The surface in question belongs to a TipAS antibiotic-recognition domain-containing protein from Calidithermus. Its helices present histidines, charged side chains and a cluster of aromatic rings, while the neighbouring loops are rich in glycine and alanine, which leave the backbone accessible. The binder that covers it is a nanobody, with three variable loops (CDR1, CDR2 and CDR3) on a supporting framework.

Target sequence: MKPLDELFREAGEAHHRAFAHAGGDDPQWPRWYAEYLHPRLQAYARRPLGREELAEWLARMGREVQGPGWPAQYARRFSEEYGRE

Starting nanobody: QVQLQESGGGLVQPGGSLRLSCIASGRISSTFIVGWFRQVPGKERTFVSGILIGDDSTYYVNSVKGRFTISRDRAKNTVYLQMNSLKPEDTAVYYCAAKDGPDRYGYWGQGTQVTVSS

This is the structural model for those sequences.
């Protein structure tokens, strides 16, 4: 099972490929990331996560997370809020 | 925090070339994307080209592929856009922009005018 920060980085890379025409600039990115991540994050969560809950969490991360290394920061926050013990 | 400053715009004849520079002040991490957008009066800014700082992967809108090349000088914290075979349709204000994260581009320069006219 890959490190969670690598999964978030992978999502970012996949998003850039899908939105190459816009350089990854996508106002609805939390929904897109949620669709990509939904099937991939379940093994890291203590309970099943819905796509809408994940999209709302991602939108919150975009507002709250500052500074470099966003994949590691998102991984840390996800583990704290949803992670298995 | 990152501040961006563009330079290199100007007036050029069709078929000519220009090189734009974007100097970044502050710490650019390996997860940053630095890119160029352009804006024609009365229209929204549109993406032109970008580079992922961590591995130098490059991206181009189809209309500039083969004519524009994005690159960077790691030591100078500078991103370049080499624009060749310029067309009147390339006339715009060019903005350097950066993002770190899945959110929108959050850092913007003030823009540099490129005019392609005979």

Residues are numbered sequentially along each chain, without an antibody numbering scheme. Every structure here, and every gain, loss or tie in binding, is a computational estimate rather than a measurement. Each mutant is built on the running best and compared with it, beginning with the starting nanobody.

The model output for Ile33Leu indicates essentially unaltered binding to the target. In CDR1, Ile33 rests against the target's His16, and leucine does the same, while the binder's Pro102 loses touch with target Tyr74. The two side chains are equally large and similarly greasy, so His16 presumably finds a comparable partner in either. The starting design remains the running best.

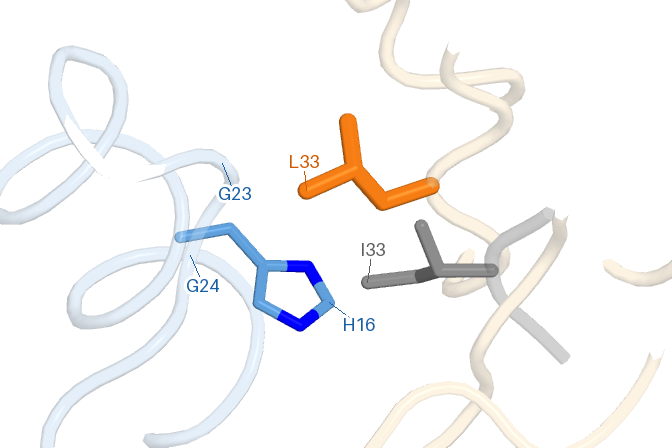
Ile33Leu beside target His16, Gly23 and Gly24, with the old side chain in gray, the new one in orange and target residues in blue. In every panel, a dashed line is a polar contact in that particular model; the text goes by what most predictions agree on, which may be fewer bonds.

Variant Gly101Ser/Pro102Asn comes out with a predicted loss in affinity. Both positions lie in CDR3, where Gly101 grazes the target's Trp70 and Pro102 nestles among its Trp29, Tyr33, Trp70 and Tyr74. The mutant cannot be placed reliably on the target. Polar asparagine seems a poor replacement for a proline ring among aromatics, but this pair alone cannot assign the blame. Neither substitution is kept.

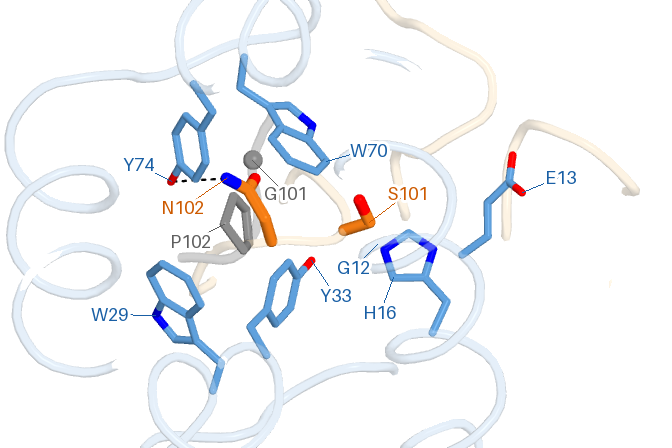
Gly101Ser/Pro102Asn, with target residues including His16, Trp29, Tyr33, Trp70 and Tyr74.

Should Tyr59Gln/Gly101Ile be adopted, the target is expected to be held more weakly. Beforehand, Tyr59 in CDR2 leans on target His16 and Gly101 just reaches target Trp70; afterwards, no dependable binding arrangement emerges. Losing an aromatic face could matter, as could forcing a bulky, branched residue into a glycine's place. The pair is dropped.

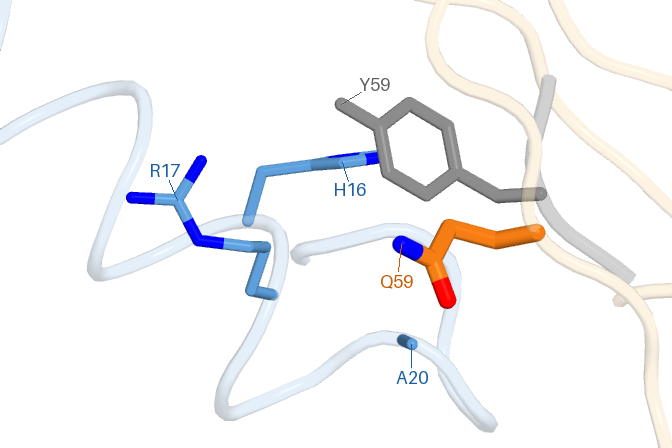
Tyr59Gln near target His16, Arg17 and Ala20.

The modelled complex with the binder bearing Ile33Leu/Gly101Ser is likely tighter than with the running best. Locally, little changes: Leu33 still meets target His16, and Ser101 only brushes target Trp70. The nanobody as a whole shifts, however. Its Asp55 gains a salt bridge to target Arg17, and its Asp100 and Asp103 settle against target Gly67 and Trp29, respectively, while its Thr31 leaves target Pro71. Since Ile33Leu alone is neutral, the serine probably drives the gain, possibly with help from the leucine. Both substitutions enter the running best.

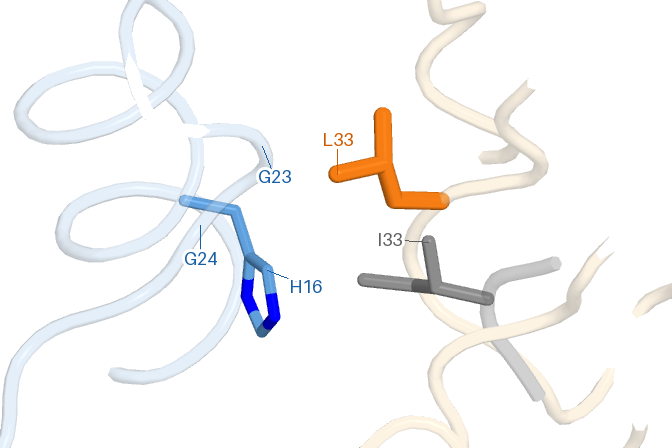
Ile33Leu with target His16, Gly23 and Gly24.

When you put Pro102Asn into this binder, predicted affinity falls sharply. Proline sits against the target's Trp29, Tyr33, Trp70 and Tyr74, whereas the asparagine mutant has no trustworthy placement. This time the substitution is isolated. Proline offers aromatic rings a compact hydrocarbon surface and also restricts its own loop's backbone, and asparagine probably sacrifices both benefits. Pro102 stays.

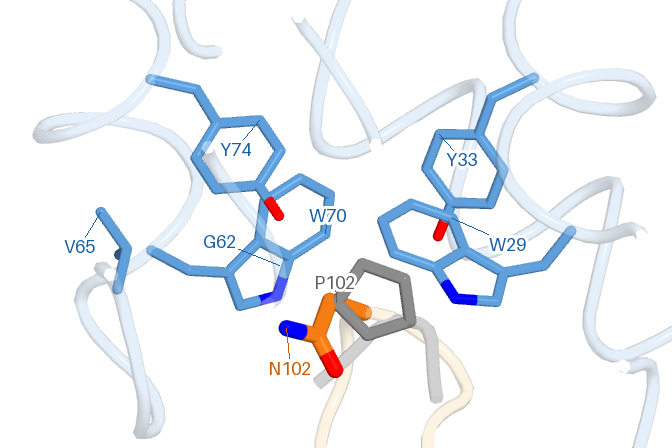
Pro102Asn amid target residues including Trp29, Tyr33, Trp70 and Tyr74.

The Lys99Arg/Asp103Gly variant shows poorer computed binding. In CDR3, Lys99 hydrogen-bonds to the target's His16 and lies against both His16 and Gly24; arginine instead bonds only to the Gly24 backbone. Binder position 103 trades its contact with target Trp29 for a backbone-to-backbone hydrogen bond with target Asp26, and the binder's Asp100 parts from target Gly67. The new bonds apparently fail to repay what is lost, and the pair is discarded.

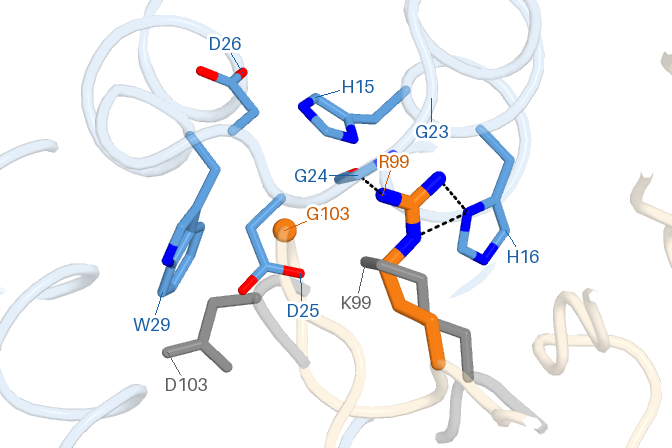
Lys99Arg/Asp103Gly, with target residues including His16, Gly24, Asp26 and Trp29.

For Phe32Ser/Lys99Trp, the model reports impaired binding. Phe32 in CDR1 spreads across the target's Arg9, Gly12, Glu13 and His16, while the much smaller serine makes no lasting contact. Trp99 still touches target His16 and Gly24 but lacks lysine's hydrogen bond. Elsewhere, binder Thr31 gains a backbone hydrogen bond to His16, and binder Arg104 loses its bond to the backbone of target Gly62. Either uncovering the helix or removing the lysine could account for the decline, and neither change goes forward.

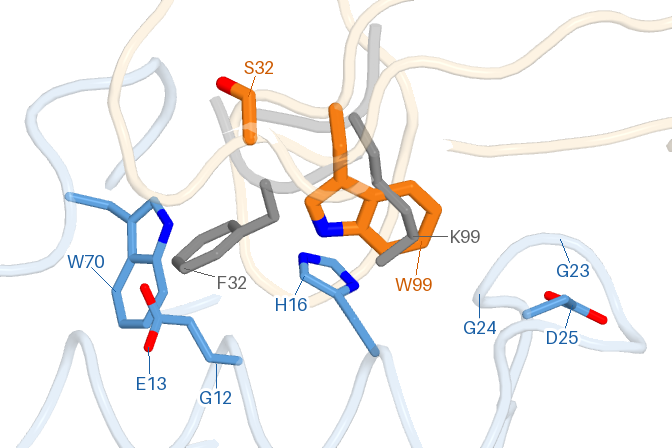
Phe32Ser/Lys99Trp, with target residues including Gly12, Glu13, His16 and Gly24.

Assessed against the target, Ser30Ala/Arg104Gly gives a computed loss in affinity. Ser30 in CDR1 skims target Arg9 and Pro68, and alanine sits more firmly on Pro68. In CDR3, glycine gives up Arg104's hydrogen bond to the target's Gly62 backbone and has no stable contact of its own. Although binder Tyr59 picks up target His16, the missing polar groups or a floppier CDR3 may outweigh the added packing. The running best stands.

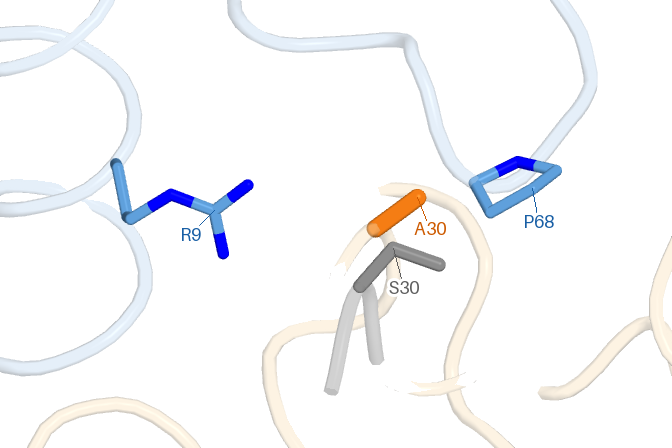
Ser30Ala near target Arg9 and Pro68.

With Phe32Tyr/Leu33Ile in place, the predicted hold on the target is weaker. Tyr32 lies against target Pro68, away from the phenylalanine's site on Arg9, Gly12, Glu13 and His16. Binder position 33 keeps its contact with His16, but the bond from binder Arg104 to target Gly62 disappears. Both substitutions look conservative, yet together they seem to rearrange CDR1, and their effects cannot be separated here. Phe32 and Leu33 are retained.

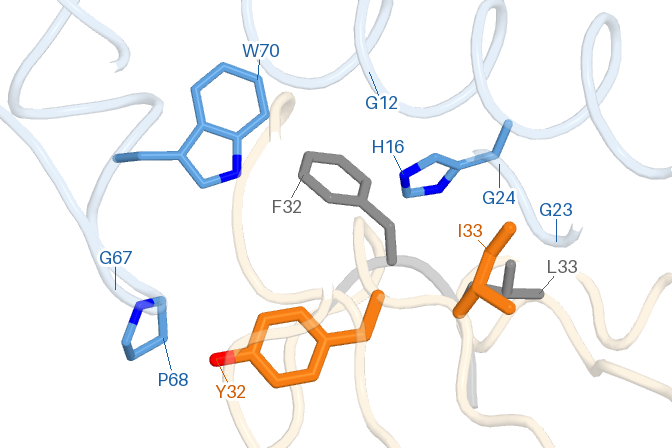
Phe32Tyr/Leu33Ile, with target residues including Gly12, His16 and Pro68.

The complex carrying Tyr59Trp/Tyr105Phe is predicted to be looser than with the running best. The larger Trp59 adds target Arg17 to tyrosine's contact with Ala20. In CDR3, Phe105 lacks Tyr105's hydrogen bond to the target's Gly23 backbone and only grazes Gly23 and Asp25. Binder Arg104 again lets go of target Gly62. The broader contact at position 59 evidently does not rescue the pair, which is set aside.

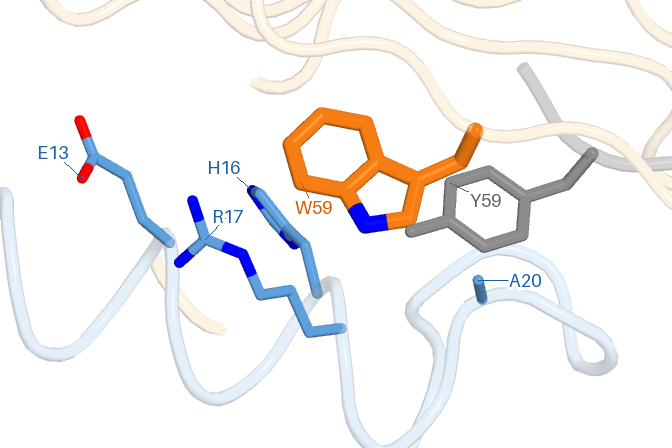
Tyr59Trp alongside target Glu13, His16, Arg17 and Ala20.

Put Thr31Ile/Gly54Glu into the binder and its modelled affinity falls. Thr31 in CDR1 makes a backbone hydrogen bond to target Arg9, and Gly54 in CDR2 lies just within reach of target Glu13. The mutant's position is too uncertain to read contacts from. A new glutamate near Glu13 could be repelled, though the bulkier isoleucine might also disturb CDR1. Neither is adopted.

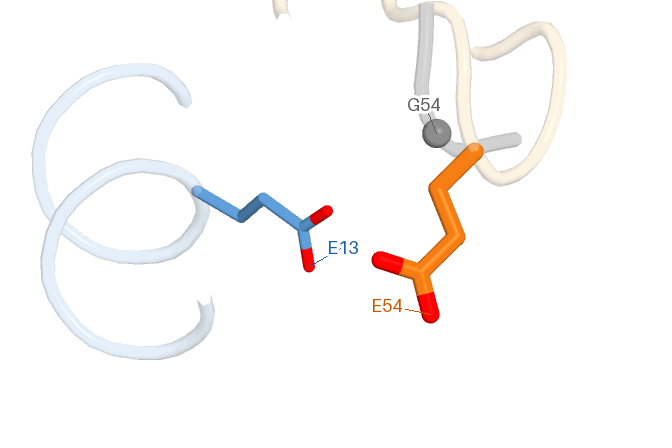
Gly54Glu and target Glu13.

The Ser29Thr variant shows poorer binding in the prediction. This CDR1 residue moves from a glancing contact with target Arg9 to a fuller one with Pro68, while binder Arg104 loses its bond to target Gly62. The local contacts do not explain the decline, so the cost may lie elsewhere in the interface. The running best keeps its serine.

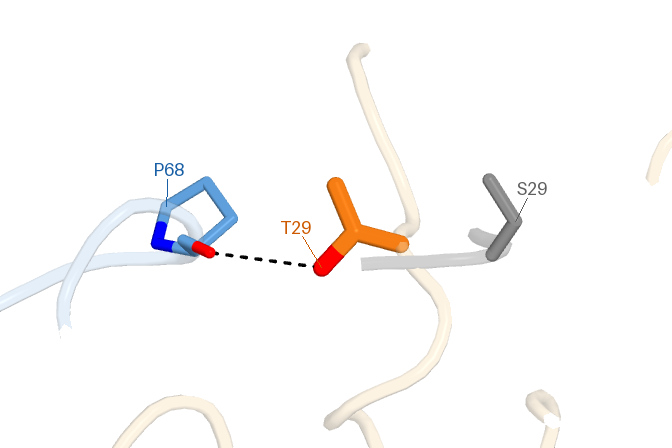
Ser29Thr next to target Pro68.

The model output for Ser30Arg points to roughly unaltered binding. Serine has only a light touch on target Arg9 and Pro68, and arginine brings a positive charge close to Arg9. That pairing ought to be unfavorable, but long, flexible side chains may let water soften the repulsion. The substitution is not carried forward.

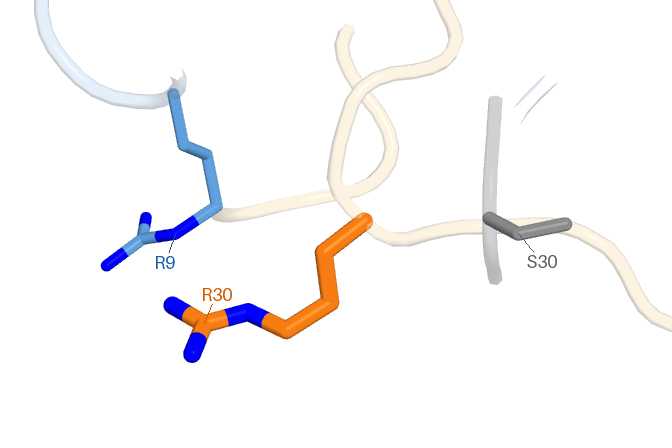
Ser30Arg near target Arg9, with the old binder laid onto the new pose.

Variant Tyr105Asp registers a large gain in predicted affinity. Tyrosine's hydrogen bond to the target's Gly23 backbone goes, and aspartate makes no persistent target contact. The additions come in CDR1, where Arg27 meets target Pro68 and Ser30 both touches and hydrogen-bonds to target Glu13. Meanwhile, the binder's Asp100, Pro102 and Asp103 lose contact with target Gly67, Tyr33 and Trp29, respectively. The benefit therefore looks indirect: replacing a bulky ring with a small charged group may let the nanobody seat itself differently. This becomes the running best.

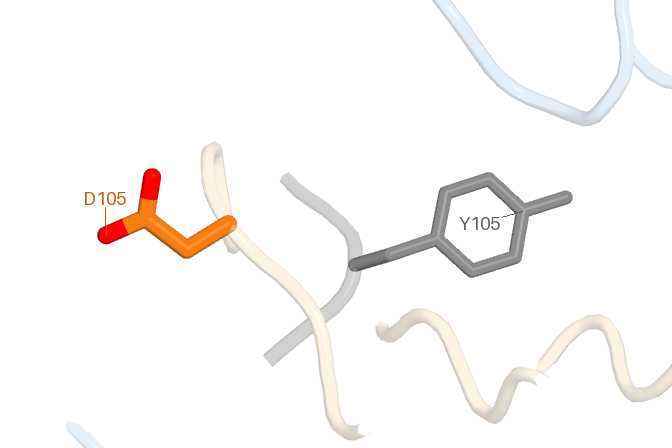
Tyr105Asp, with the old binder laid onto the new pose and no target residue close enough to be drawn.

Should Ser30Asn/Leu33Tyr be adopted, the target is expected to be held far more weakly. Asn30 abandons serine's hydrogen bond and packing with target Glu13. Tyr33 covers target His16, Ala20 and Gly23, as leucine does, but swaps a backbone hydrogen bond with His16 for a bond to the Ala20 backbone. The binder's Ser101 and Pro102 gain target Trp70 and Tyr33, while its Arg27, Thr31 and framework Phe47 lose target Pro68, Gly12 and Ala22, respectively. CDR1 appears to be partly unseated, by either substitution or both, and the pair is rejected.

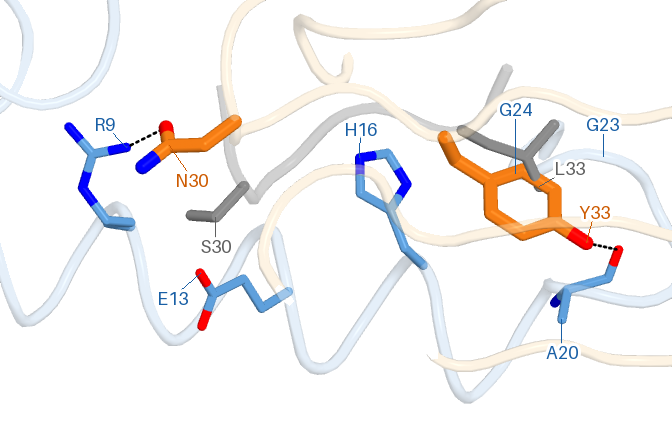
Ser30Asn/Leu33Tyr, with target residues including Glu13, His16, Ala20 and Gly23.

The computed complex bearing Asp55Glu/Tyr59Glu is likely much looser than with the running best. In CDR2, Asp55 by now scarcely reaches target Arg17, whereas the longer glutamate lies against it and forms a salt bridge. Glu59 preserves tyrosine's contact with target Ala20. These contacts do not account for the loss, although putting a charge against alanine's methyl group may carry a cost in shed water. Both are left out.

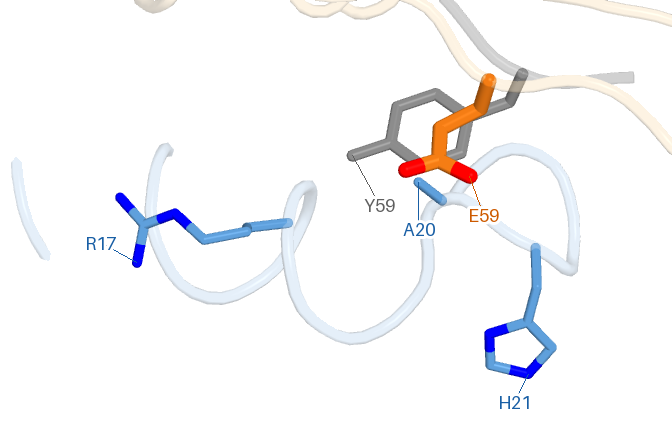
Tyr59Glu beside target Arg17, Ala20 and His21.

When you introduce Leu52Trp, predicted affinity drops steeply. Leu52 in CDR2 fits against the target's His16, Arg17 and Ala20, and with tryptophan no convincing complex is found. The likeliest reading is that a space suited to leucine cannot take a large, rigid double ring. Leucine stays.

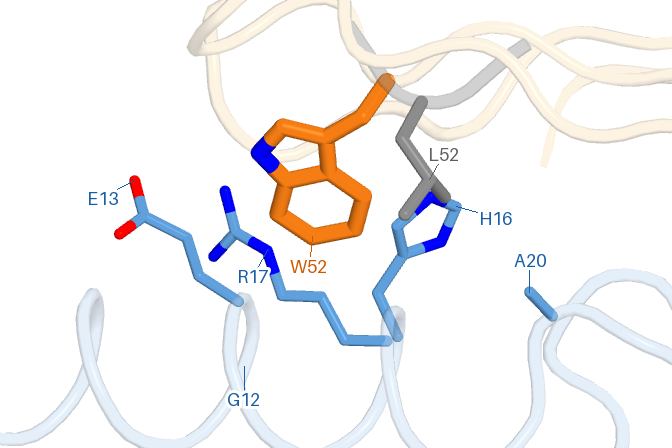
Leu52Trp, with target residues including His16, Arg17 and Ala20.

The Ser29Thr/Arg104Pro variant shows better predicted binding. Thr29, like the serine before it, only brushes target Pro68. Arg104 at this stage merely skims target Trp29 and Arg63, and proline keeps the light touch on Trp29. The contacts offer little explanation, but proline may stiffen CDR3 in a useful shape. Ser29Thr alone scores worse in an earlier background, which hints at the proline without isolating it. Both are kept.

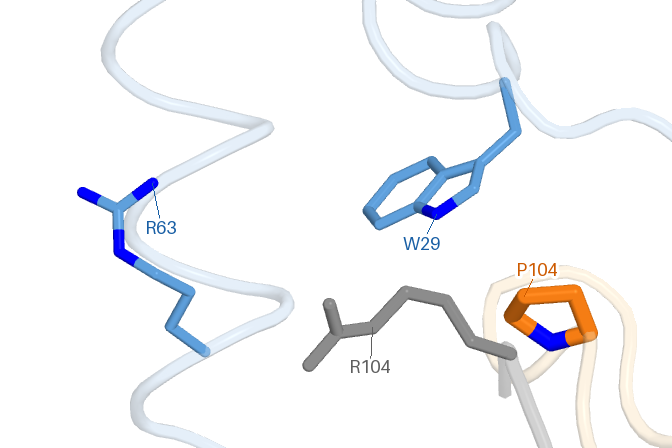
Arg104Pro near target Trp29 and Arg63.

The best design overall thus carries Ser29Thr/Ile33Leu/Gly101Ser/Arg104Pro/Tyr105Asp. It is predicted to bind far better than the starting nanobody, and its interface is modelled with confidence.

Final sequence: QVQLQESGGGLVQPGGSLRLSCIASGRITSTFLVGWFRQVPGKERTFVSGILIGDDSTYYVNSVKGRFTISRDRAKNTVYLQMNSLKPEDTAVYYCAAKDSPDPDGYWGQGTQVTVSS

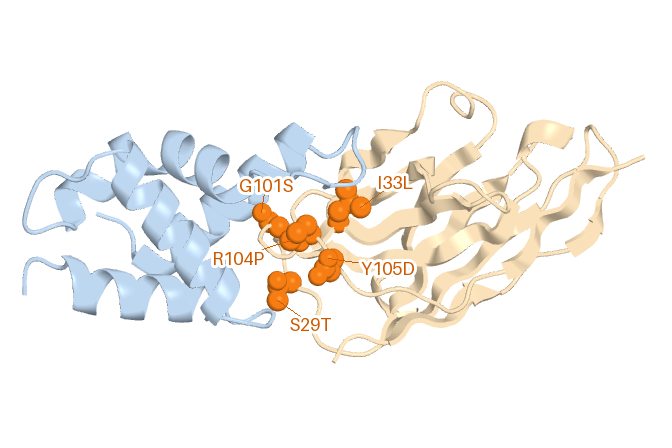
The whole final complex, with the target in pale blue, the binder in pale orange and the side chains that differ from the start as orange spheres.

What the predictions favor against this target is, first, a compact CDR3 tip. The binder's Pro102 supplies a nonpolar ring for target Trp29 and Trp70. Beside it, the small, polar Ser101 ends up hydrogen-bonded to the target's His15, Tyr33 and Gly12 backbone. Binder Asp100 bonds to Trp70, and binder Lys99 offers a positive charge to target Asp25.

Around the target's His16 and the loop that follows, the predictions favor medium-sized hydrophobic side chains at binder positions 33 and 52, supported by the aromatic Tyr59 and the framework's Phe37 and Phe47. In CDR1, Ser30 provides a short hydrogen-bonding partner for target Glu13, Thr31 fits against target Arg9, Gly12 and Trp70, and Arg27 and Phe32 cover target Pro68.

The clearest things to avoid in the binder are asparagine at 102 and tryptophan at 52. Paired substitutions also counsel caution about replacing Phe32, Tyr59 or Lys99, or enlarging Leu33. At the margins of the interface, the predictions favor aspartate at 105 and, together with Thr29, proline at 104, residues that hardly touch the target but may help the others sit well on it.